# Nanobody designs against quinol monooxygenase YgiN

Target, quinol monooxygenase YgiN from Chelatococcus: MTDPGLSLHEPVSGPESRDERYAILVEFAVRKGAEEAFEALICENACRSLADEPGCLVFDVCRRPGDPFNIVLYEIYADRAAFAAHLAAPHFRVFDAQCRALIDGKRVTELDLLLAESPR

Starting nanobody, numbered sequentially along the chain: QVQLVESGGGLVQPGGSLRLSCAASGFSLSRYYLYWVRQAPGKGPEWLSHMSASGSSKKYTDSVKGRFTISRDNAKNTLYLQMNSLKPDDTAVYYCVAQDDDDLDRMYWGQGTQVTVSS

Backbone model:
């Protein structure tokens, strides 16, 4: 159970980390019949995020194997403020408004980035 | 209803100081990530500073580091931005933003308060 105002975990930090990068996992449940329309929207949002946001470092759009209705995003931002800036971006606001009729659910999960050896 | 209301803006001379306030209602600031953002005319938003929900982590962009201080009073449910050594380039509308932990896509914005730094 997650309250709106409570972060269950602070990001992991320490001297050897020094990494402010902010990683998230997004999971969509796509409505039957909406697969193609949703994929077009999310791929456009991903492309615009990488092109127009200096703080968007990784935006991978994936599908669970054999399940076109379960889309997973892996996103990395330069820091938490860069993710907040993404949410305010015009292309994200367009995507967010347009995808609502195409999905049955969305879950956004913070990830601790424990090791990142290859910049993308 | 969730609401953020900024205050404390105004006209100030270069080198002066201002303290902005952001009063929250409908939720507790202590449970959200909190940001100060400014937008100058004709420019995109600049994300100046943020504070973790616990208050233990505070970050600043280089342009304000050492001059601005983010702080919070949990008893008053109010976020602050102390701005010192103000410059004409600091002229902008200043917004507070709270990020919802239950829906990380969701952010609440105040209406903004104008800060004008001119000689």
């Amino acid at each position: 159970m997650t309250d709106p105002g409570l972060s269950l975990h602070e990001p992991v930090s320490g001297p050897e980390s020094r990494d402010e990068r902010y990683a998230i996992l997004v999971e969509f449940a796509v409505r039957k019949g909406a697969e193609e329309a949703f994929e077009a929207l999310i791929c456009e949002n991903a492309c615009r995020s990488l092109a127009d946001e200096p703080g968007c470092l990784v935006f991978d759009v994936c599908r669970r194997p054999g399940d076109p209705f379960n889309i997973v995003l892996y996103e990395i931002y330069a820091d938490r403020a860069a993710f907040a800036a993404h949410l305010a971006a015009p292309h994200f606001r367009v995507f967010d408004a347009q995808c609502r009729a195409l999905i049955d659910g969305k879950r956004v999960t913070e990830l601790d980035l424990l090791l990142a050896e290859s910049p993308r | 209803q969730v609401q953020l209301v900024e205050s404390g803006g105004g006209l100030v001379q270069p080198g002066g100081s201002l303290r902005l306030s952001c009063a929250a209602s409908g939720f507790s600031l202590s449970r959200y990530y909190l940001y100060w953002v400014r937008q100058a005319p004709g420019k995109g938003p600049e994300w100046l500073s943020h504070m973790s929900a616990s208050g233990s982590s505070k970050k600043y962009t280089d342009s304000v580091k050492g001059r601005f201080t983010i702080s919070r009073d949990n008893a008053k449910n109010t976020l602050y931005l102390q701005m010192n050594s103000l410059k004409p380039d600091d002229t902008a509308v200043y917004y507070c933003v709270a990020q919802d932990d239950d829906d990380l896509d969701r952010m609440y914005w105040g209406q903004g308060t104008q800060v004008t730094v001119s000689s």

All structures and binding changes here are a computational model's predictions, not experimental observations.

1. Predicted effect of R31W and D101M on binding: a decrease from the starting design, which is the first parent. In the parent, the binder's R31 (CDR1) has no stable contact with the target, and its D101 (CDR3) lies near the like-charged target residue E110. Removing that acid might seem helpful, but the variant has no reliable placement on the target, so contacts cannot explain the result. Neither change is kept.

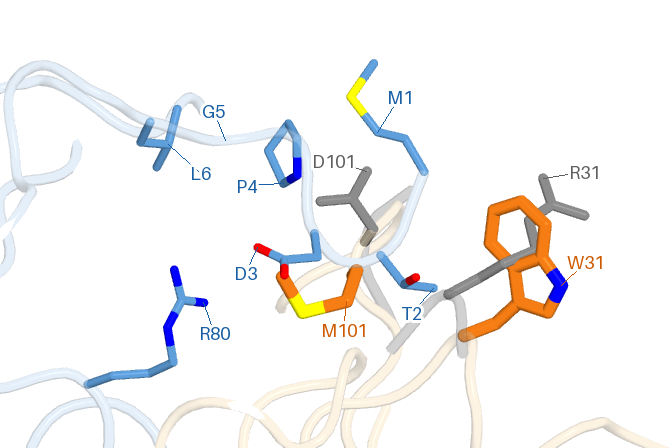
R31W and D101M near target residues M1 to L6 and R80, with old side chains in gray, new ones in orange and target residues in blue. The close-ups each come from a single predicted structure, whose polar contacts are dashed; the discussion ignores those that don't recur across predictions.

2. H50F, D101Y and L104R together probably impair binding. The parent's H50 (CDR2) only grazes target R80 and A81, while its L104 (CDR3) rests against target F83, V108 and E110. Arginine could in principle pair with E110, but it also brings a charge to a partly hydrophobic patch. That may be the cost, although the variant's position is uncertain and the three changes cannot be separated. The parent stays.

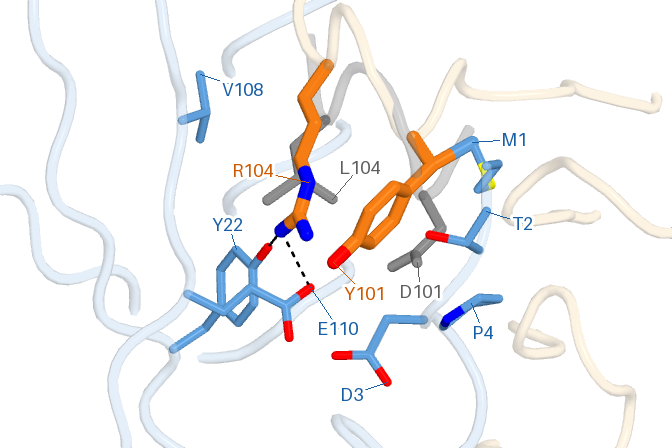
L104R and D101Y with target Y22, V108, E110 and M1 to P4.

3. With Y35V in place, the binder appears in the model to underperform the parent. The binder's Y35 (CDR1) lies against R80, A81 and A84 on a target helix. Alanines leave room for a large ring to come close to the helix, and valine is probably too short to cover the same surface. No dependable binding geometry emerges, but the loss belongs to this one change. Y35 is retained.

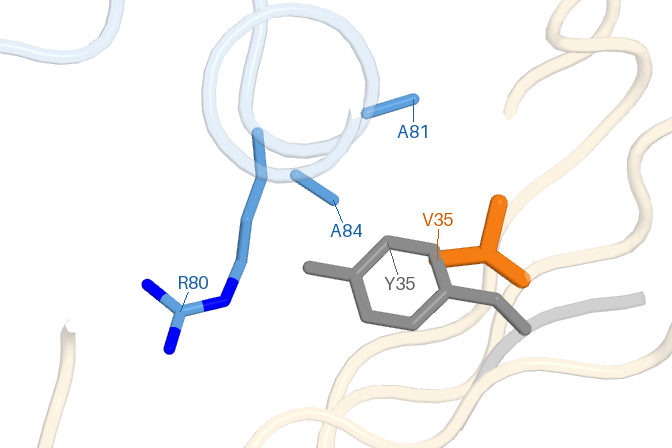
Y35V with target R80, A81 and A84.

4. Given D100W, the variant is expected to fall short of the parent in binding the target. The binder's D100 (CDR3) makes no lasting target contact, and the tryptophan variant cannot be placed with confidence. The contacts offer no explanation, though a bulky ring might disturb the shape of the loop. The change is dropped.

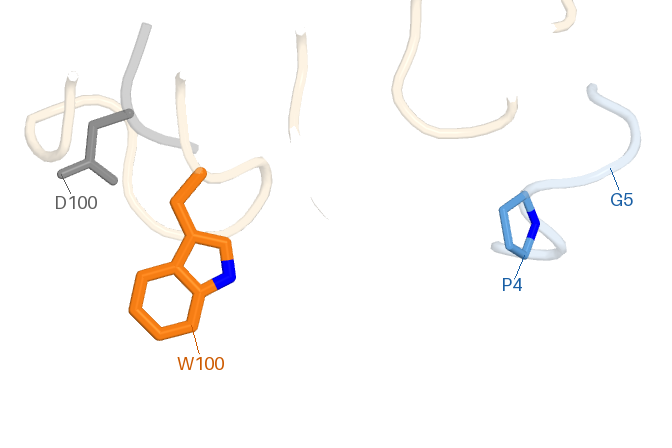
D100W with target P4 and G5.

5. With Y35I and M107Y, predicted binding gets worse. Both positions face the same target helix in the parent: Y35 covers R80, A81 and A84, and the binder's M107 (CDR3) covers A84, L87 and A88. The variant loses a ring at one site and trades a flexible chain for a rigid ring at the other. Its placement is unresolved, and either change could be responsible. Neither is carried forward.

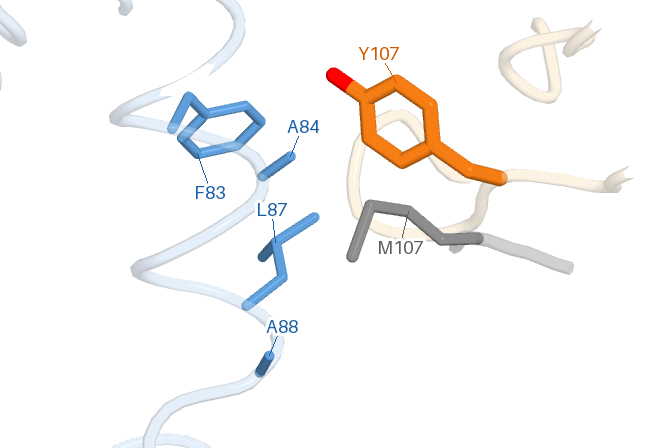
M107Y with target F83, A84, L87 and A88.

6. Y33W, S57T and L104I on the target: a predicted improvement. The binder's W33 (CDR1) lies against target R80, as the tyrosine does, and I104 keeps leucine's contacts with target F83, V108 and E110. Position 57 (CDR2) has no steady contact before or after. The binder shifts, easing two like-charge pairings: its D101 with target E110, and its D105 with target D96. Less repulsion and a broader ring against the arginine could both help, but no single change can be credited. This design becomes the parent.

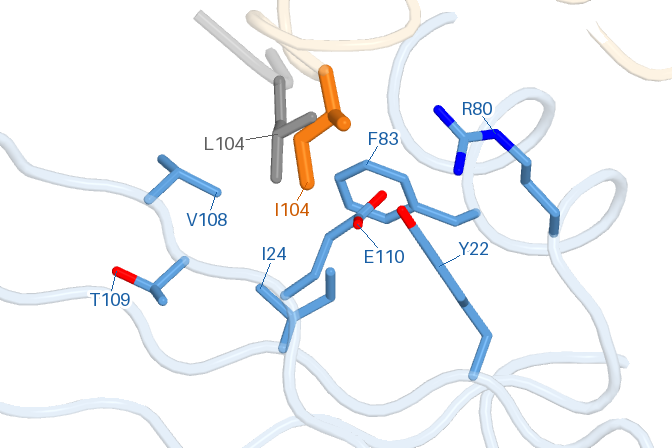
L104I with target Y22, I24, R80, F83 and V108 to E110.

7. Predicted effect of Y35M, H50V and M107Y on binding: a large decrease. In the new parent, Y35 contacts target A81 and A84, H50 contacts A81, and M107 contacts A84 and L87. All three changes therefore alter the surface that meets the target helix. The model finds no convincing arrangement for the variant, so a spoiled fit along the helix is only an inference. The parent stays.

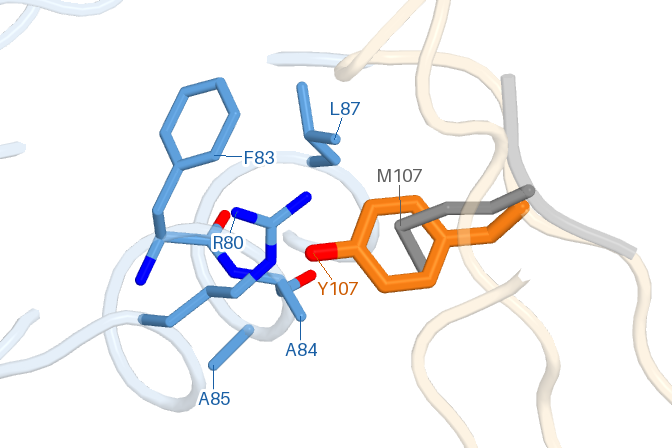
M107Y with target R80, F83, A84, A85 and L87, the variant being overlaid on the parent's pose.

8. A53P and D101K together probably improve binding. Neither the binder's P53 (CDR2) nor its K101 holds a steady target contact. The old A53 has none either, and D101 only brushes target R80 and E110. The binder moves, and its Q99 loses a hydrogen bond to target R80. Direct contacts do not account for the gain. Proline may stiffen CDR2, or lysine may suit the neighborhood of E110 better than an acid. Both changes pass into the new parent.

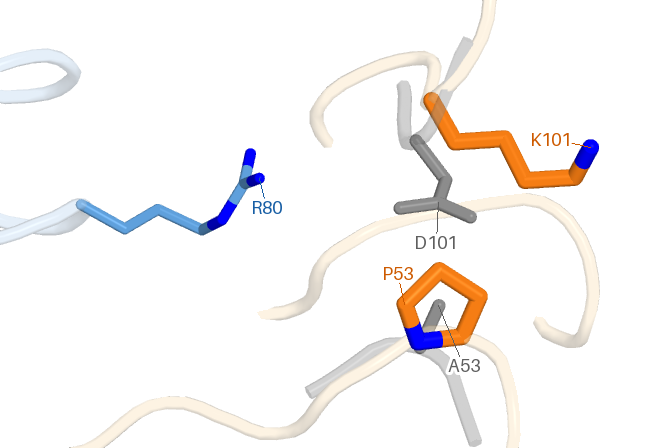
D101K and A53P with target R80.

9. With Y35D, D105S and M107V in place, the binder appears in the model to underperform the parent by a wide margin. The parent's D105 (CDR3) forms a salt bridge with K106 on a target strand, which serine cannot do. Aspartate at 35 puts a charge where a ring meets target R80, A81 and A84, and valine shortens the side chain facing A84 and L87. Any of these could hurt, and no trustworthy complex is available to distinguish them. All are discarded.

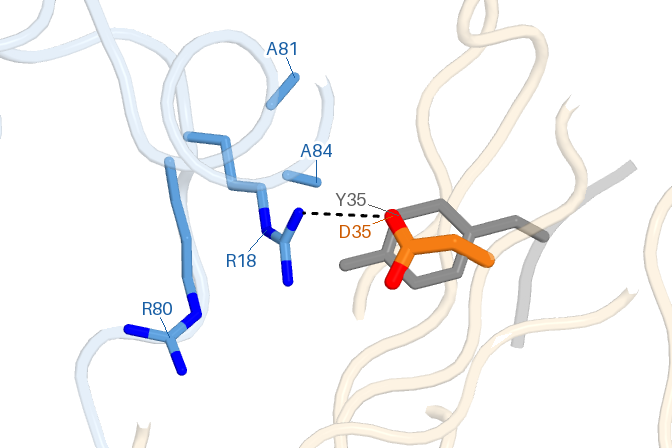
Y35D with target R18, R80, A81 and A84.

10. Given W33L and D105N, the variant is expected to fall far short of the parent. Leucine removes the aromatic face that the binder presents to target R80. Asparagine has nearly the shape of aspartate but lacks the charge for a salt bridge with target K106. Both are plausible costs, although the variant's location on the target remains uncertain. The parent is unchanged.

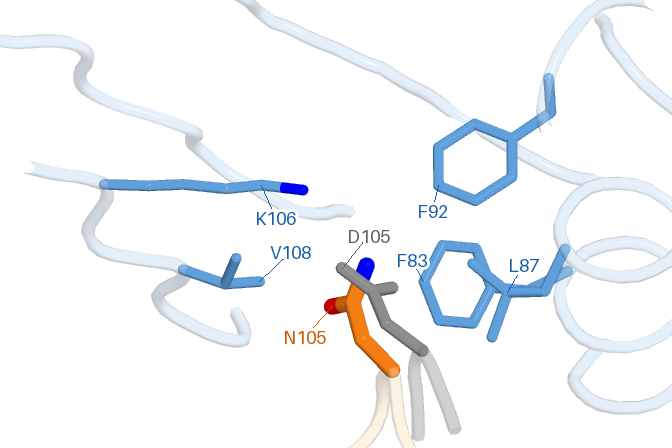
D105N with target F83, L87, F92, K106 and V108.

11. With Y35E alone, predicted binding gets much worse. Glutamate might look like a partner for target R80, but the binder's Y35 also covers target A81 and A84, whose methyl groups offer a charge nothing to pair with. The variant gives no reliable pose. The likely lesson is that this site needs the ring's broad contact more than an opposite charge. Y35 stays.

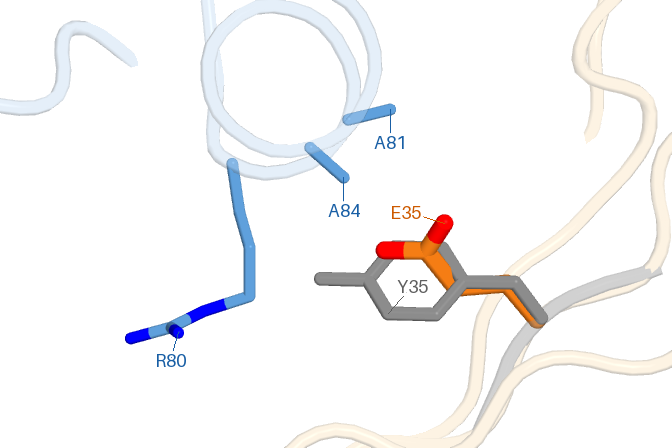
Y35E with target R80, A81 and A84, the variant being overlaid on the parent's pose.

12. W33Y, Y35L and D105I on the target: a large predicted impairment. The binder's Y33 still meets target R80, but L35 reaches only A81, giving up R80 and A84. I105 gains hydrophobic contact with target L87 and V108 while losing the salt bridge to K106. The binder shifts, and its framework residue W109 comes away from target A88. The new packing seems not to repay these losses, and none of the changes is kept.

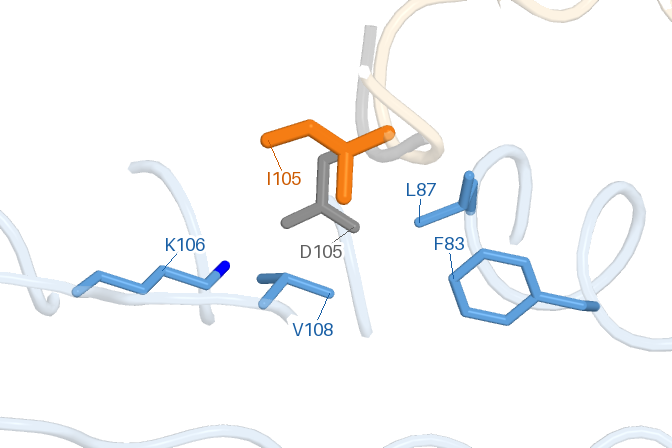
D105I with target F83, L87, K106 and V108.

13. Predicted effect of W33Y and K59L on binding: a large decrease. The binder's Y33 stays against target R80 and even adds a hydrogen bond to it. In CDR2, however, K59 forms a salt bridge with E20 on a target loop, and leucine hardly reaches that residue. The lost charge pair is a plausible cause, but the smaller ring at 33 may share the blame. The parent stays.

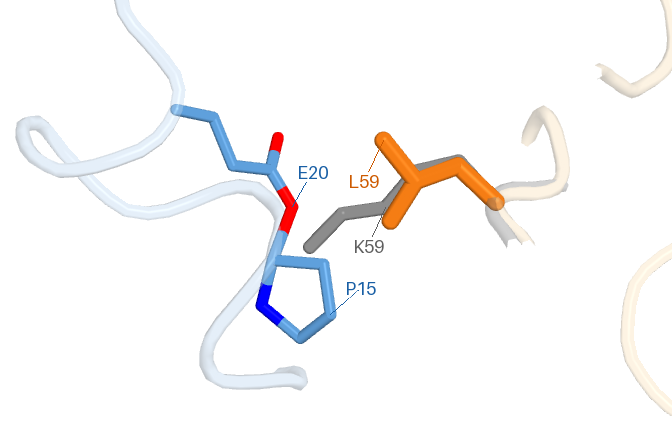
K59L with target P15 and E20, the parent being overlaid on the variant's pose.

14. W33E and M107I together probably impair binding. The binder's E33 remains against target R80 and gains a salt bridge with it, while I107 touches target A84 and L87 just as methionine does. The contacts alone do not explain the decline. An exposed salt bridge may be worth less than tryptophan's broad face, or branched isoleucine may fit the helix less well. Both changes are dropped.

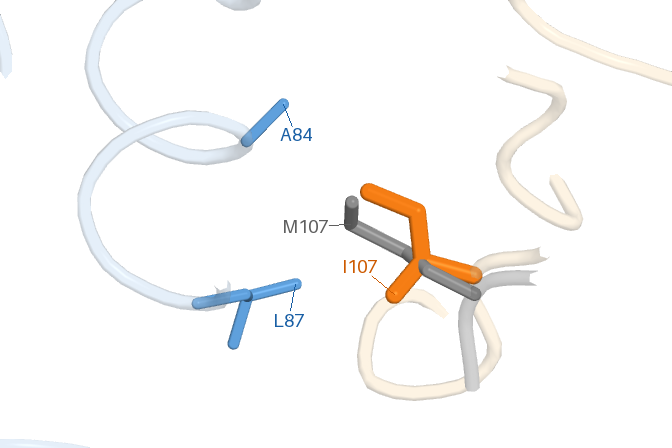
M107I with target A84 and L87.

15. With D105E in place, the binder appears in the model to outbind the parent. Glutamate keeps the salt bridge to target K106, and with one more methylene it also lies against target L87 and V108. It thus combines the packing seen for isoleucine in design 12 with the charge of aspartate. This seems to outweigh a closer approach to the like-charged target D96. The gain belongs to this single change, and the design becomes the parent.

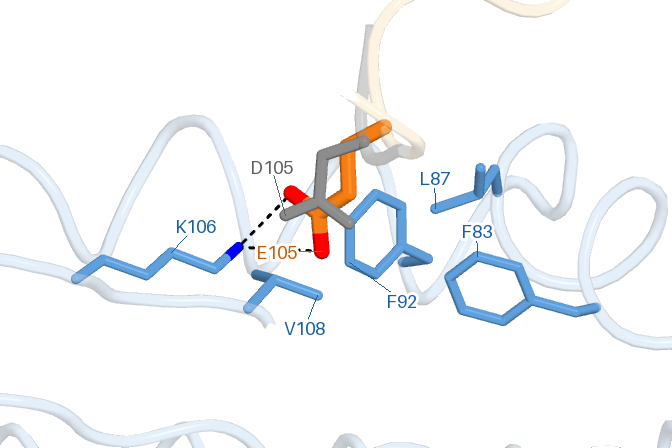
D105E with target F83, L87, F92, K106 and V108.

16. Given Y35E, now on the parent carrying E105, the variant is expected to fall far short in binding the target. The binder's Y35 here rests on target A81 and A84, and its replacement again leaves no credible placement. As in design 11, a charged side chain seems a poor substitute for a ring against these alanines. The tyrosine is retained.

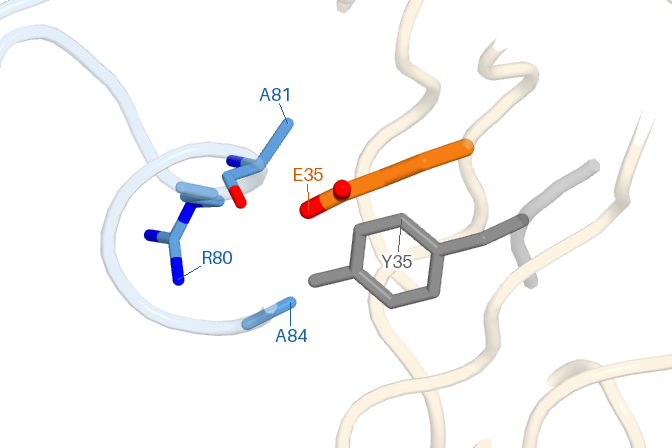
Y35E with target R80, A81 and A84.

17. With H50Y and M107Y, predicted binding gets much worse. The binder's Y50 presses on target R80, which histidine only grazes, and Y107 keeps the contacts with target A84 and L87. Their neighbors rearrange: binder Y35 leaves A81 and A84 for R80, framework W47 trades A85 for A81, and Q99 gains a hydrogen bond to target Y22. The two larger rings may crowd Y35 off the alanines, though their effects cannot be separated. The parent stays.

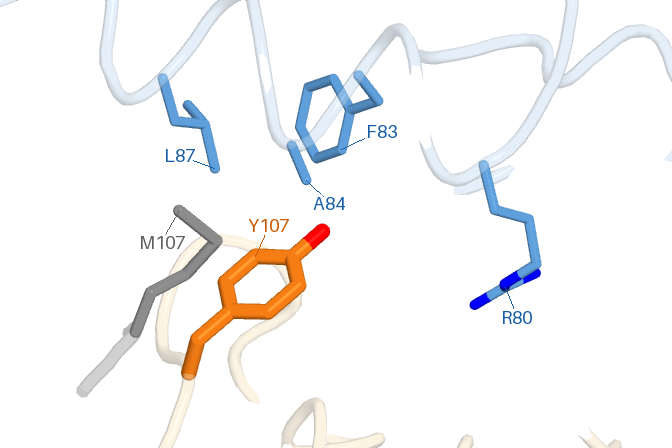
M107Y with target R80, F83, A84 and L87.

The best design overall is design 15, which carries Y33W, A53P, S57T, D101K, L104I and D105E. Its predicted binding is far better than that of the start, and its interface is modelled with moderate confidence.

Final sequence: QVQLVESGGGLVQPGGSLRLSCAASGFSLSRYWLYWVRQAPGKGPEWLSHMSPSGSTKKYTDSVKGRFTISRDNAKNTLYLQMNSLKPDDTAVYYCVAQDKDDIERMYWGQGTQVTVSS

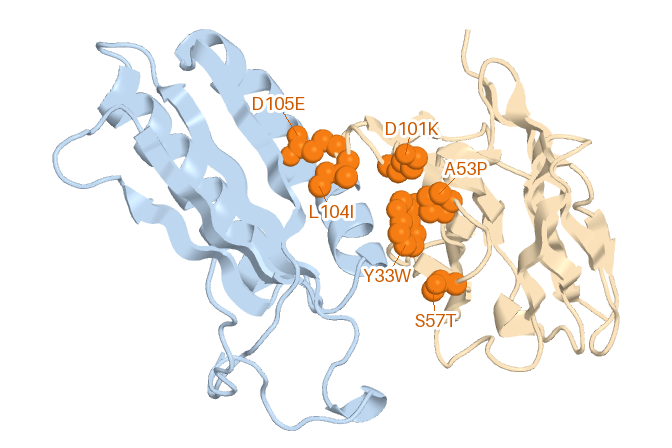
The whole final complex, with the target in pale blue, the binder in pale orange and side chains that differ from the start as orange spheres.

The predictions favor a binder that covers the target helix from R80 to A88 with aromatic and hydrophobic side chains. W33 meets target R80, Y35 meets A81 and A84, W47 meets A84 and A85, M107 meets A84 and L87, and W109 meets A88. Tyrosine at 35 has the strongest support, since every design replacing it fares worse, including those with valine or glutamate as the only change. Tryptophan at 33 and methionine at 107 also look preferable, but their alternatives always come with other changes. W47 and W109 are never varied.

Beside the helix, the predictions favor a branched hydrophobic residue at binder position 104 against target F83, V108 and E110, and two salt bridges: binder K59 to target E20, and binder E105 to target K106. Glutamate suits 105 better than aspartate, apparently because it can also pack against target L87 and V108. P53, T57 and K101 come with improved designs, but have no steady contacts and their individual value is unknown.

The predictions argue against smaller or acidic residues at 35 and against tryptophan at 100. More tentatively, they disfavor larger rings at 50 and 107 and the loss of either salt bridge. An extra hydrogen bond or salt bridge to target R80 is not enough to improve predicted binding in the designs that also give up the tryptophan at 33.